# Mutating a minibinder against an SMI1/KNR4 family protein

The target is an SMI1/KNR4 family protein from Actinomycetes.

Target sequence: MNEHAFPPALADLAKYGSSSHPEFQMYEEFEAPEETAWWFRLWTGNDEVDGREFRFFCMEGAGGYTGLWLTREGRPLEAQPVVYLGSEGEIAVMASDVGSFLWLLAQGWGPHEVTEEREPGPVDPDLVRIAERNAPGGRREPAAIVRQAREEFPHFTEVIGAMCR

Starting binder sequence: GKENRRGKKLKFLRRVLDAVRDLDYDGPEADRYFRKIEPILRKFVRRLGDPELEEMYEELEELIENDGDNEEIQEAAIRIIEELIEAIQ

All structures and binding outcomes here are computed predictions, not laboratory measurements.

## 1. Y33D

Under Y33D, the predicted affinity of the binder hardly moves. Y33, on the binder's second helix, rests against target W38, and aspartate still reaches that ring. Binder F12 also picks up a contact with target W43. The tyrosine ring therefore seems dispensable, but with no gain, the starting design remains the current lead.

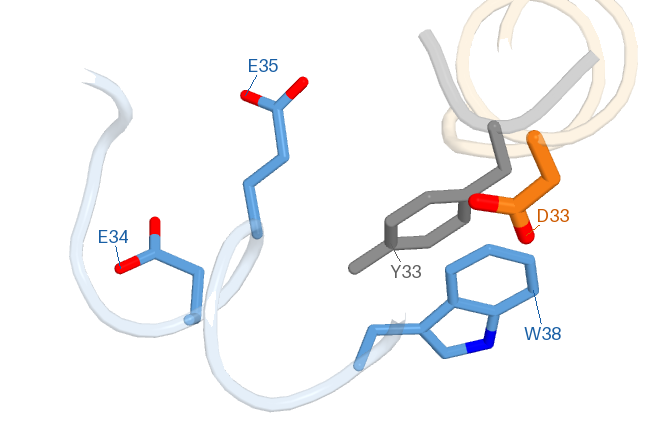
Y33D with target E34, E35 and W38, showing the old side chain in gray, the new one in orange and target residues in blue. Each close-up shows one of several predicted models, with close polar atoms joined by dashes; the discussion ignores those that don't recur across predictions.

## 2. E29D

The E29D variant should bind the target about as well as the current lead. Neither acid makes a lasting target contact from this position on helix 2, so shortening the side chain while keeping its charge probably disturbs little. The mutation is not kept.

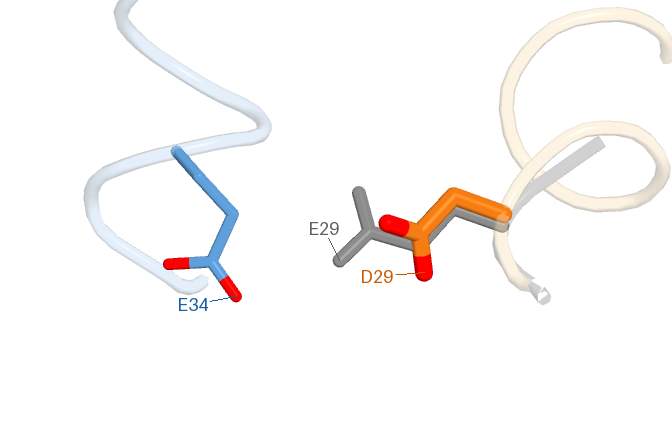
E29D, with target E34 drawn.

## 3. Y33W

Y33W yields a binder predicted to grip the target less firmly than the current lead. Tryptophan still lies against target W38, but farther along helix 2, binder P39 loses contact with target G63. Since the smaller aspartate is tolerated, the likely problem is bulk, with the indole nudging the helix out of its seat. Y33 stays.

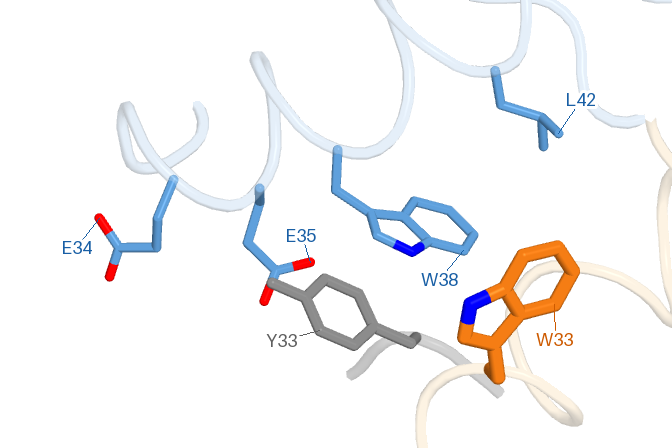
Y33W beside target E34, E35, W38 and L42.

## 4. K36Q

Under K36Q, modelled affinity for the target goes down. K36, on binder helix 2, forms salt bridges with target E31 and E35, hydrogen-bonds to target Y65, and lies against target E35, W38 and M59. Lysine suits such a site, offering a hydrocarbon stem to the nonpolar residues and a positive tip to the acids.

Glutamine hydrogen-bonds to target E31 and Y65 and still meets W38, but gives up both salt bridges and the remaining packing. Either loss could contribute, and K36 is retained.

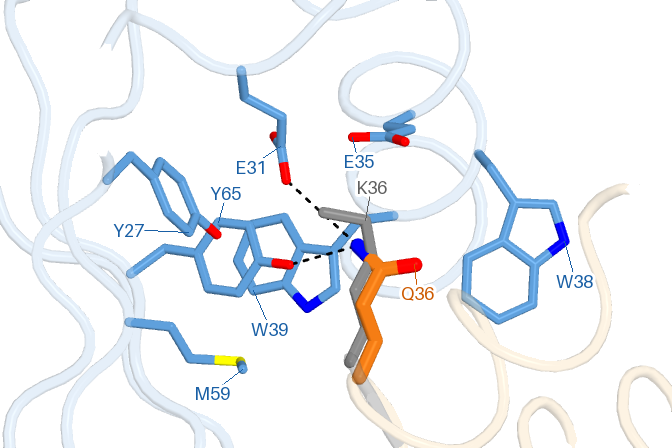
K36Q among target Y27, E31, E35, W38, W39, M59 and Y65.

## 5. R42Y

The R42Y variant is predicted to be about as good a binder as the current lead. R42, on binder helix 2, hydrogen-bonds to the backbone of target G61, a loop residue that tyrosine only grazes. That bond appears to contribute little, and the current lead is unchanged.

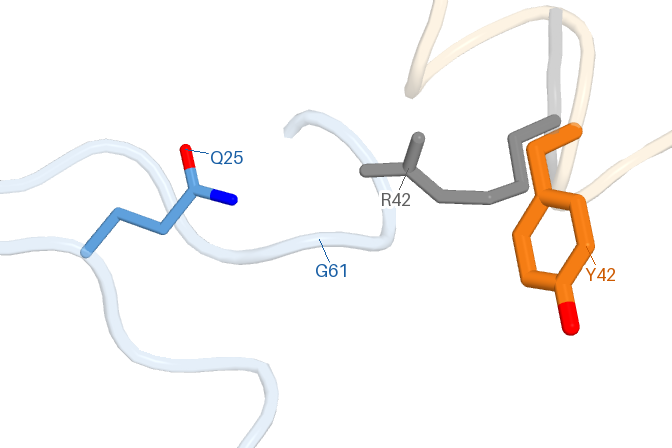
R42Y near target Q25 and G61.

## 6. K36T

The computed binding outcome for K36T, set against the current lead, is a large loss. The variant cannot be placed reliably on the target, so there are no new contacts to read. Short, neutral and branched near the backbone, threonine probably cannot span the distance to target E31, E35 and Y65, and it is also a poorer helix former. The lysine stays.

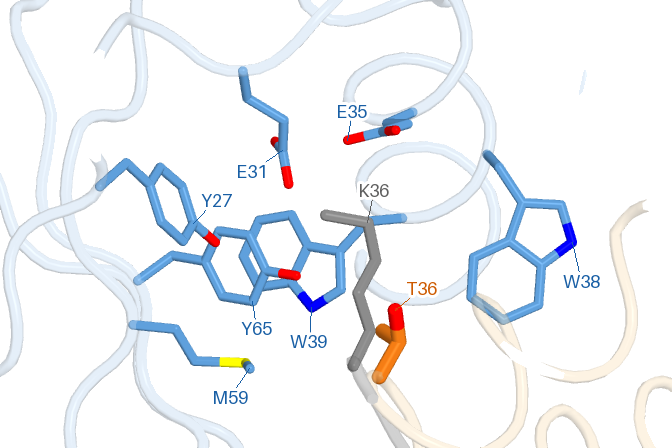
K36T with target Y27, E31, E35, W38, W39, M59 and Y65.

## 7. R47Y

With R47Y, the binder's predicted affinity moves downward. R47, on helix 2, forms a salt bridge with target E116, whereas tyrosine finds no consistent partner. Three other contacts also go: binder F12 with target L42, binder I40 with target S87, and binder R42 with the backbone of target G61. The charge pair may help seat the wider interface, and R47 is kept.

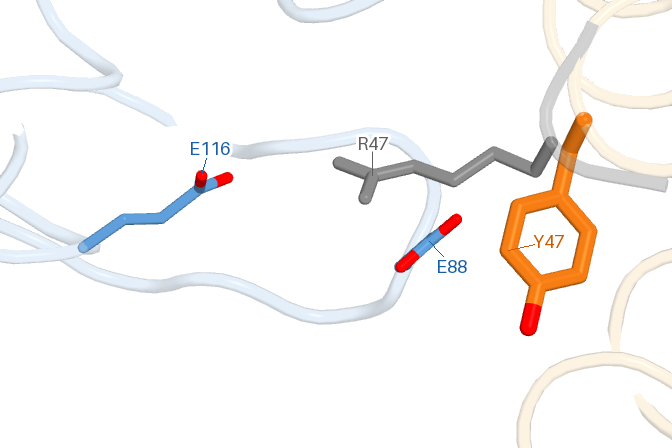
R47Y alongside target E88 and E116.

## 8. I37L

The I37L variant should bind the target less tightly than the current lead. I37, on binder helix 2, sits against target W38, while leucine only brushes it. The two side chains are the same size, which suggests that the position of the branch matters for fitting this ring. I37 stays.

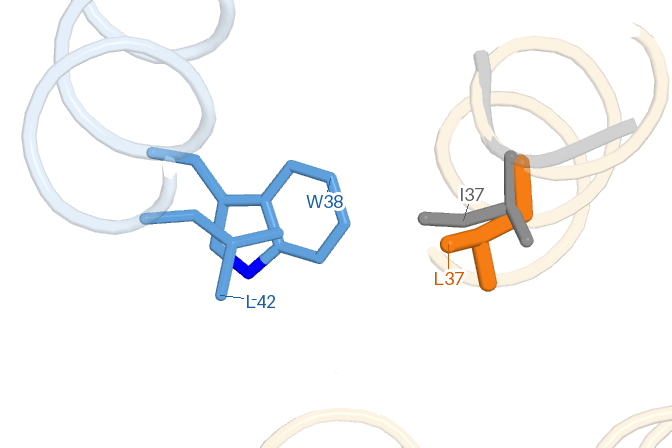
I37L next to target W38 and L42.

## 9. K36R

K36R gives a binder expected to hold the target less firmly than the current lead. Arginine preserves the salt bridges to target E31 and E35 and the hydrogen bond to Y65, but its packing shifts from target E35, W38 and M59 to W38 and Y65. Binder F12 also trades target L42 for W43. Positive charge alone is apparently not enough, and lysine's slimmer shape may fit better. K36 is again retained.

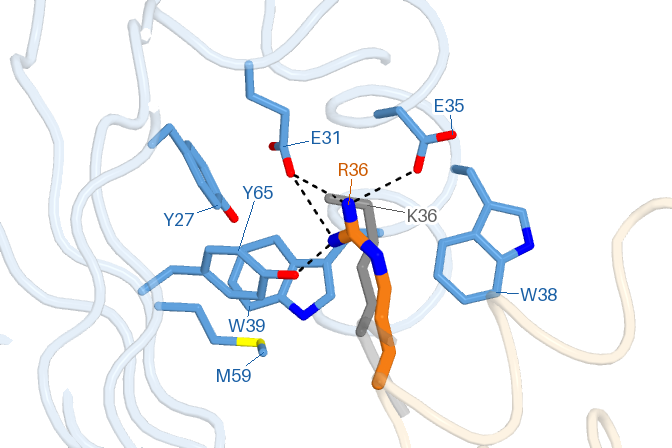
K36R amid target Y27, E31, E35, W38, W39, M59 and Y65.

## 10. R15M

Under R15M, predicted affinity for the target drops sharply. R15, on binder helix 1, hydrogen-bonds to the backbone of target L42 and W43 and rests on G45. Arginine is well suited to the exposed carbonyls at the end of a helix like this one, and methionine's side chain has no donor to offer them. This is a plausible cause, although the variant's modelled complex is too uncertain to inspect. R15 stays.

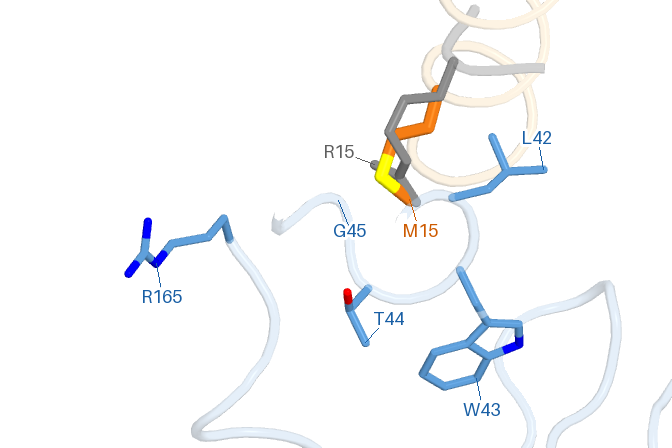
R15M with target L42, W43, T44, G45 and R165.

## 11. L23I+Y33H

The L23I+Y33H variant is predicted to be a better binder than the current lead. Binder H33 keeps the contact with target W38 and adds a hydrogen bond to target E35. In a binder loop, L23 only skims target W38, and I23 has no persistent contact in this model. Binder V16 loses touch with target L42.

A compact polar ring serving both a tryptophan and an acid is an attractive explanation, but neither mutation is tested alone, so the credit belongs to the pair. Both are carried forward in the new current lead.

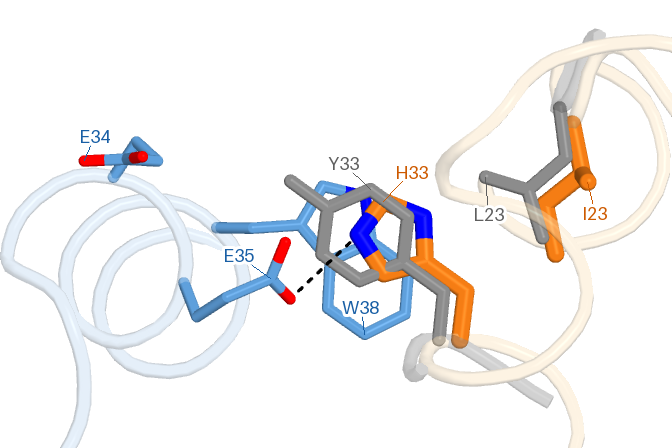
L23I+Y33H with target E34, E35 and W38.

## 12. K43N

Compared with the current lead, the predicted binding outcome for K43N is a gain. K43, on binder helix 2, lies against target A62 and E88 and forms a salt bridge with E90. Asparagine keeps the A62 contact and exchanges the salt bridge for hydrogen bonds to target S87 and E88. Binder K36 and R42 also gain packing against target M59 and G61, respectively. A short polar side chain may let the helix settle closer to these target loops. K43N joins the current lead.

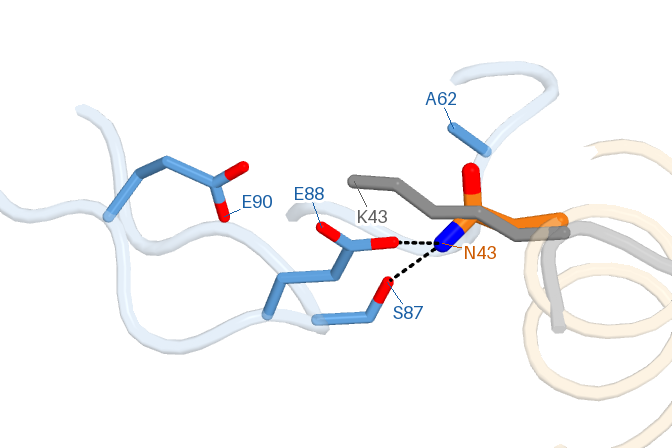
K43N beside target A62, S87, E88 and E90.

## 13. I23L+N43A

Under I23L+N43A, the binder's computed affinity moves steeply downward. Neither residue at binder position 23 has a stable target contact here. A43 still touches target A62 but cannot make asparagine's hydrogen bonds to target S87 and E88. Binder R42 loses its packing on target G61, and new contacts from binder K9 to target E88 and binder F12 to target W43 do not compensate. The missing hydrogen bonds are the natural suspect, though the two mutations are not separated. Neither is kept.

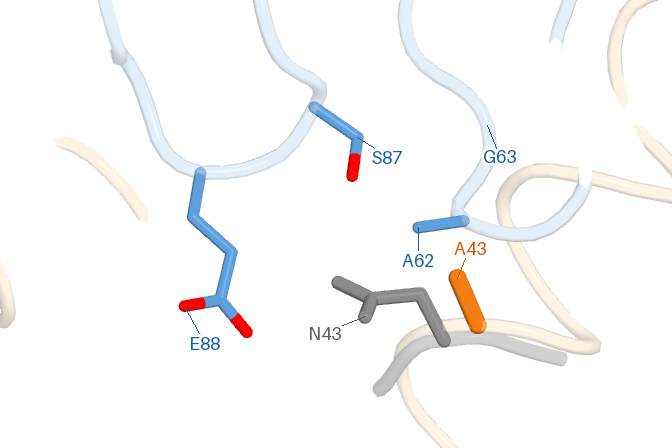
The N43A mutation with target A62, G63, S87 and E88.

## 14. F12I

The F12I variant should bind the target more tightly than the current lead. On binder helix 1, F12 contacts target L42 and S87, whereas isoleucine nestles against target W43 and G89. Nearby, binder R15 swaps its hydrogen bond to the backbone of target L42 for one to the backbone of target R165, and adds contact with target T44. Binder K9 gains packing on target E88, while binder R42 loses its packing on target G61.

The smaller hydrophobic side chain seems to allow helix 1 a better fit, so the benefit may be spread over several residues. F12I is carried forward.

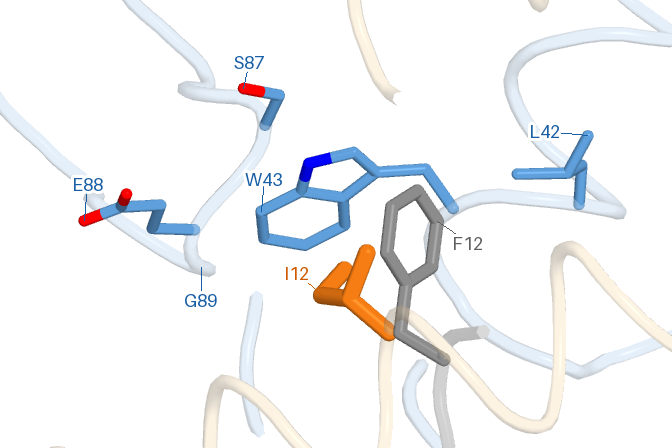
F12I among target L42, W43, S87, E88 and G89.

## 15. A76L

A76L yields a binder predicted to grip the target about as firmly as the current lead. Neither alanine nor leucine engages the target from this position on binder helix 4, which probably explains the indifference. The mutation is not adopted.

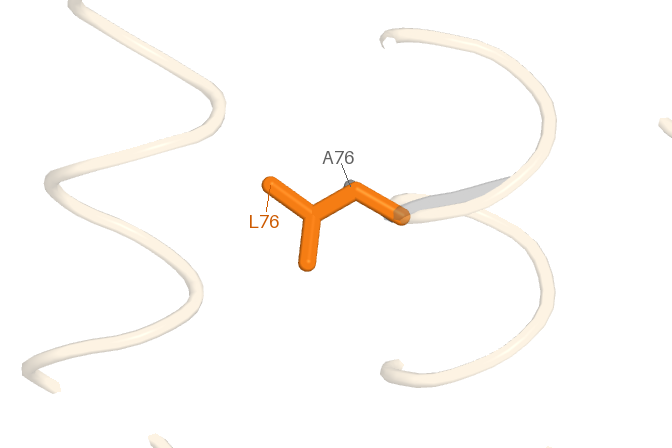
A76L, with no target residue close enough to draw.

## 16. N43F

Under N43F, modelled affinity for the target falls a long way. Phenylalanine contacts target A62 and E88 but forfeits asparagine's hydrogen bond to E88, and a new salt bridge from binder K9 to that glutamate does not rescue it. A large nonpolar ring likely crowds these loops while leaving their polar groups unsatisfied. N43 stays.

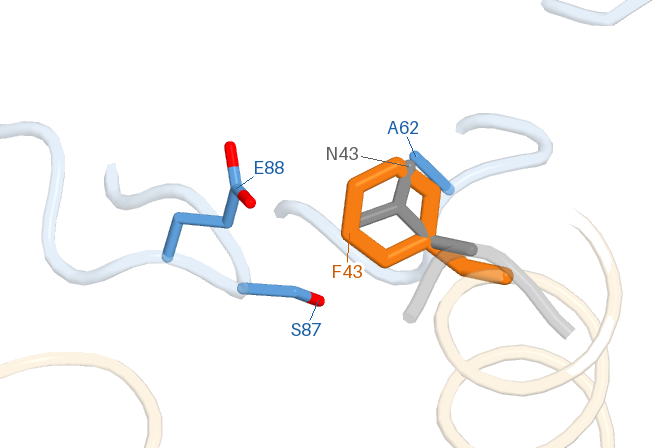
N43F next to target A62, S87 and E88.

## The best design and what this target wants

The best design carries F12I+L23I+Y33H+K43N. Its interface is modelled with confidence, and it is predicted to bind far better than the starting design.

Final binder sequence: GKENRRGKKLKILRRVLDAVRDIDYDGPEADRHFRKIEPILRNFVRRLGDPELEEMYEELEELIENDGDNEEIQEAAIRIIEELIEAIQ

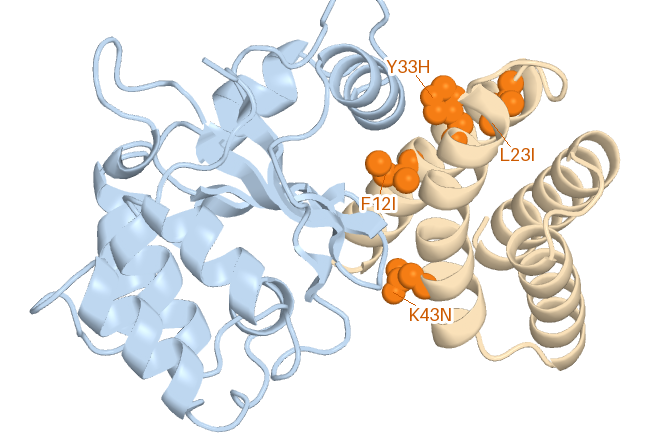
The whole final complex, with the target in pale blue, the binder in pale orange and the side chains that differ from the start as orange spheres.

Around target W38 and the acids E31 and E35, the predictions favor close packing combined with polar partners. Binder position 36 wants lysine, with glutamine and arginine worse and threonine much worse. Position 37 prefers isoleucine to leucine. H33 is favored together with I23, and both touch target W38 in the final model, while tryptophan at 33 is best avoided.

At the end of the target helix bearing W43, the predictions favor a medium-sized hydrophobic isoleucine at binder position 12 and an arginine at 15 to hydrogen-bond to the target backbone. Replacing that arginine with methionine is very costly.

By target A62, S87 and E88, they favor a short hydrogen-bonding residue, asparagine, at binder position 43. Phenylalanine fares badly there, as does alanine when paired with I23L. Position 47 does better with arginine than tyrosine, pairing with target E88 and E116 in the final model. The substitutions tried at binder positions 29, 42 and 76 make little predicted difference.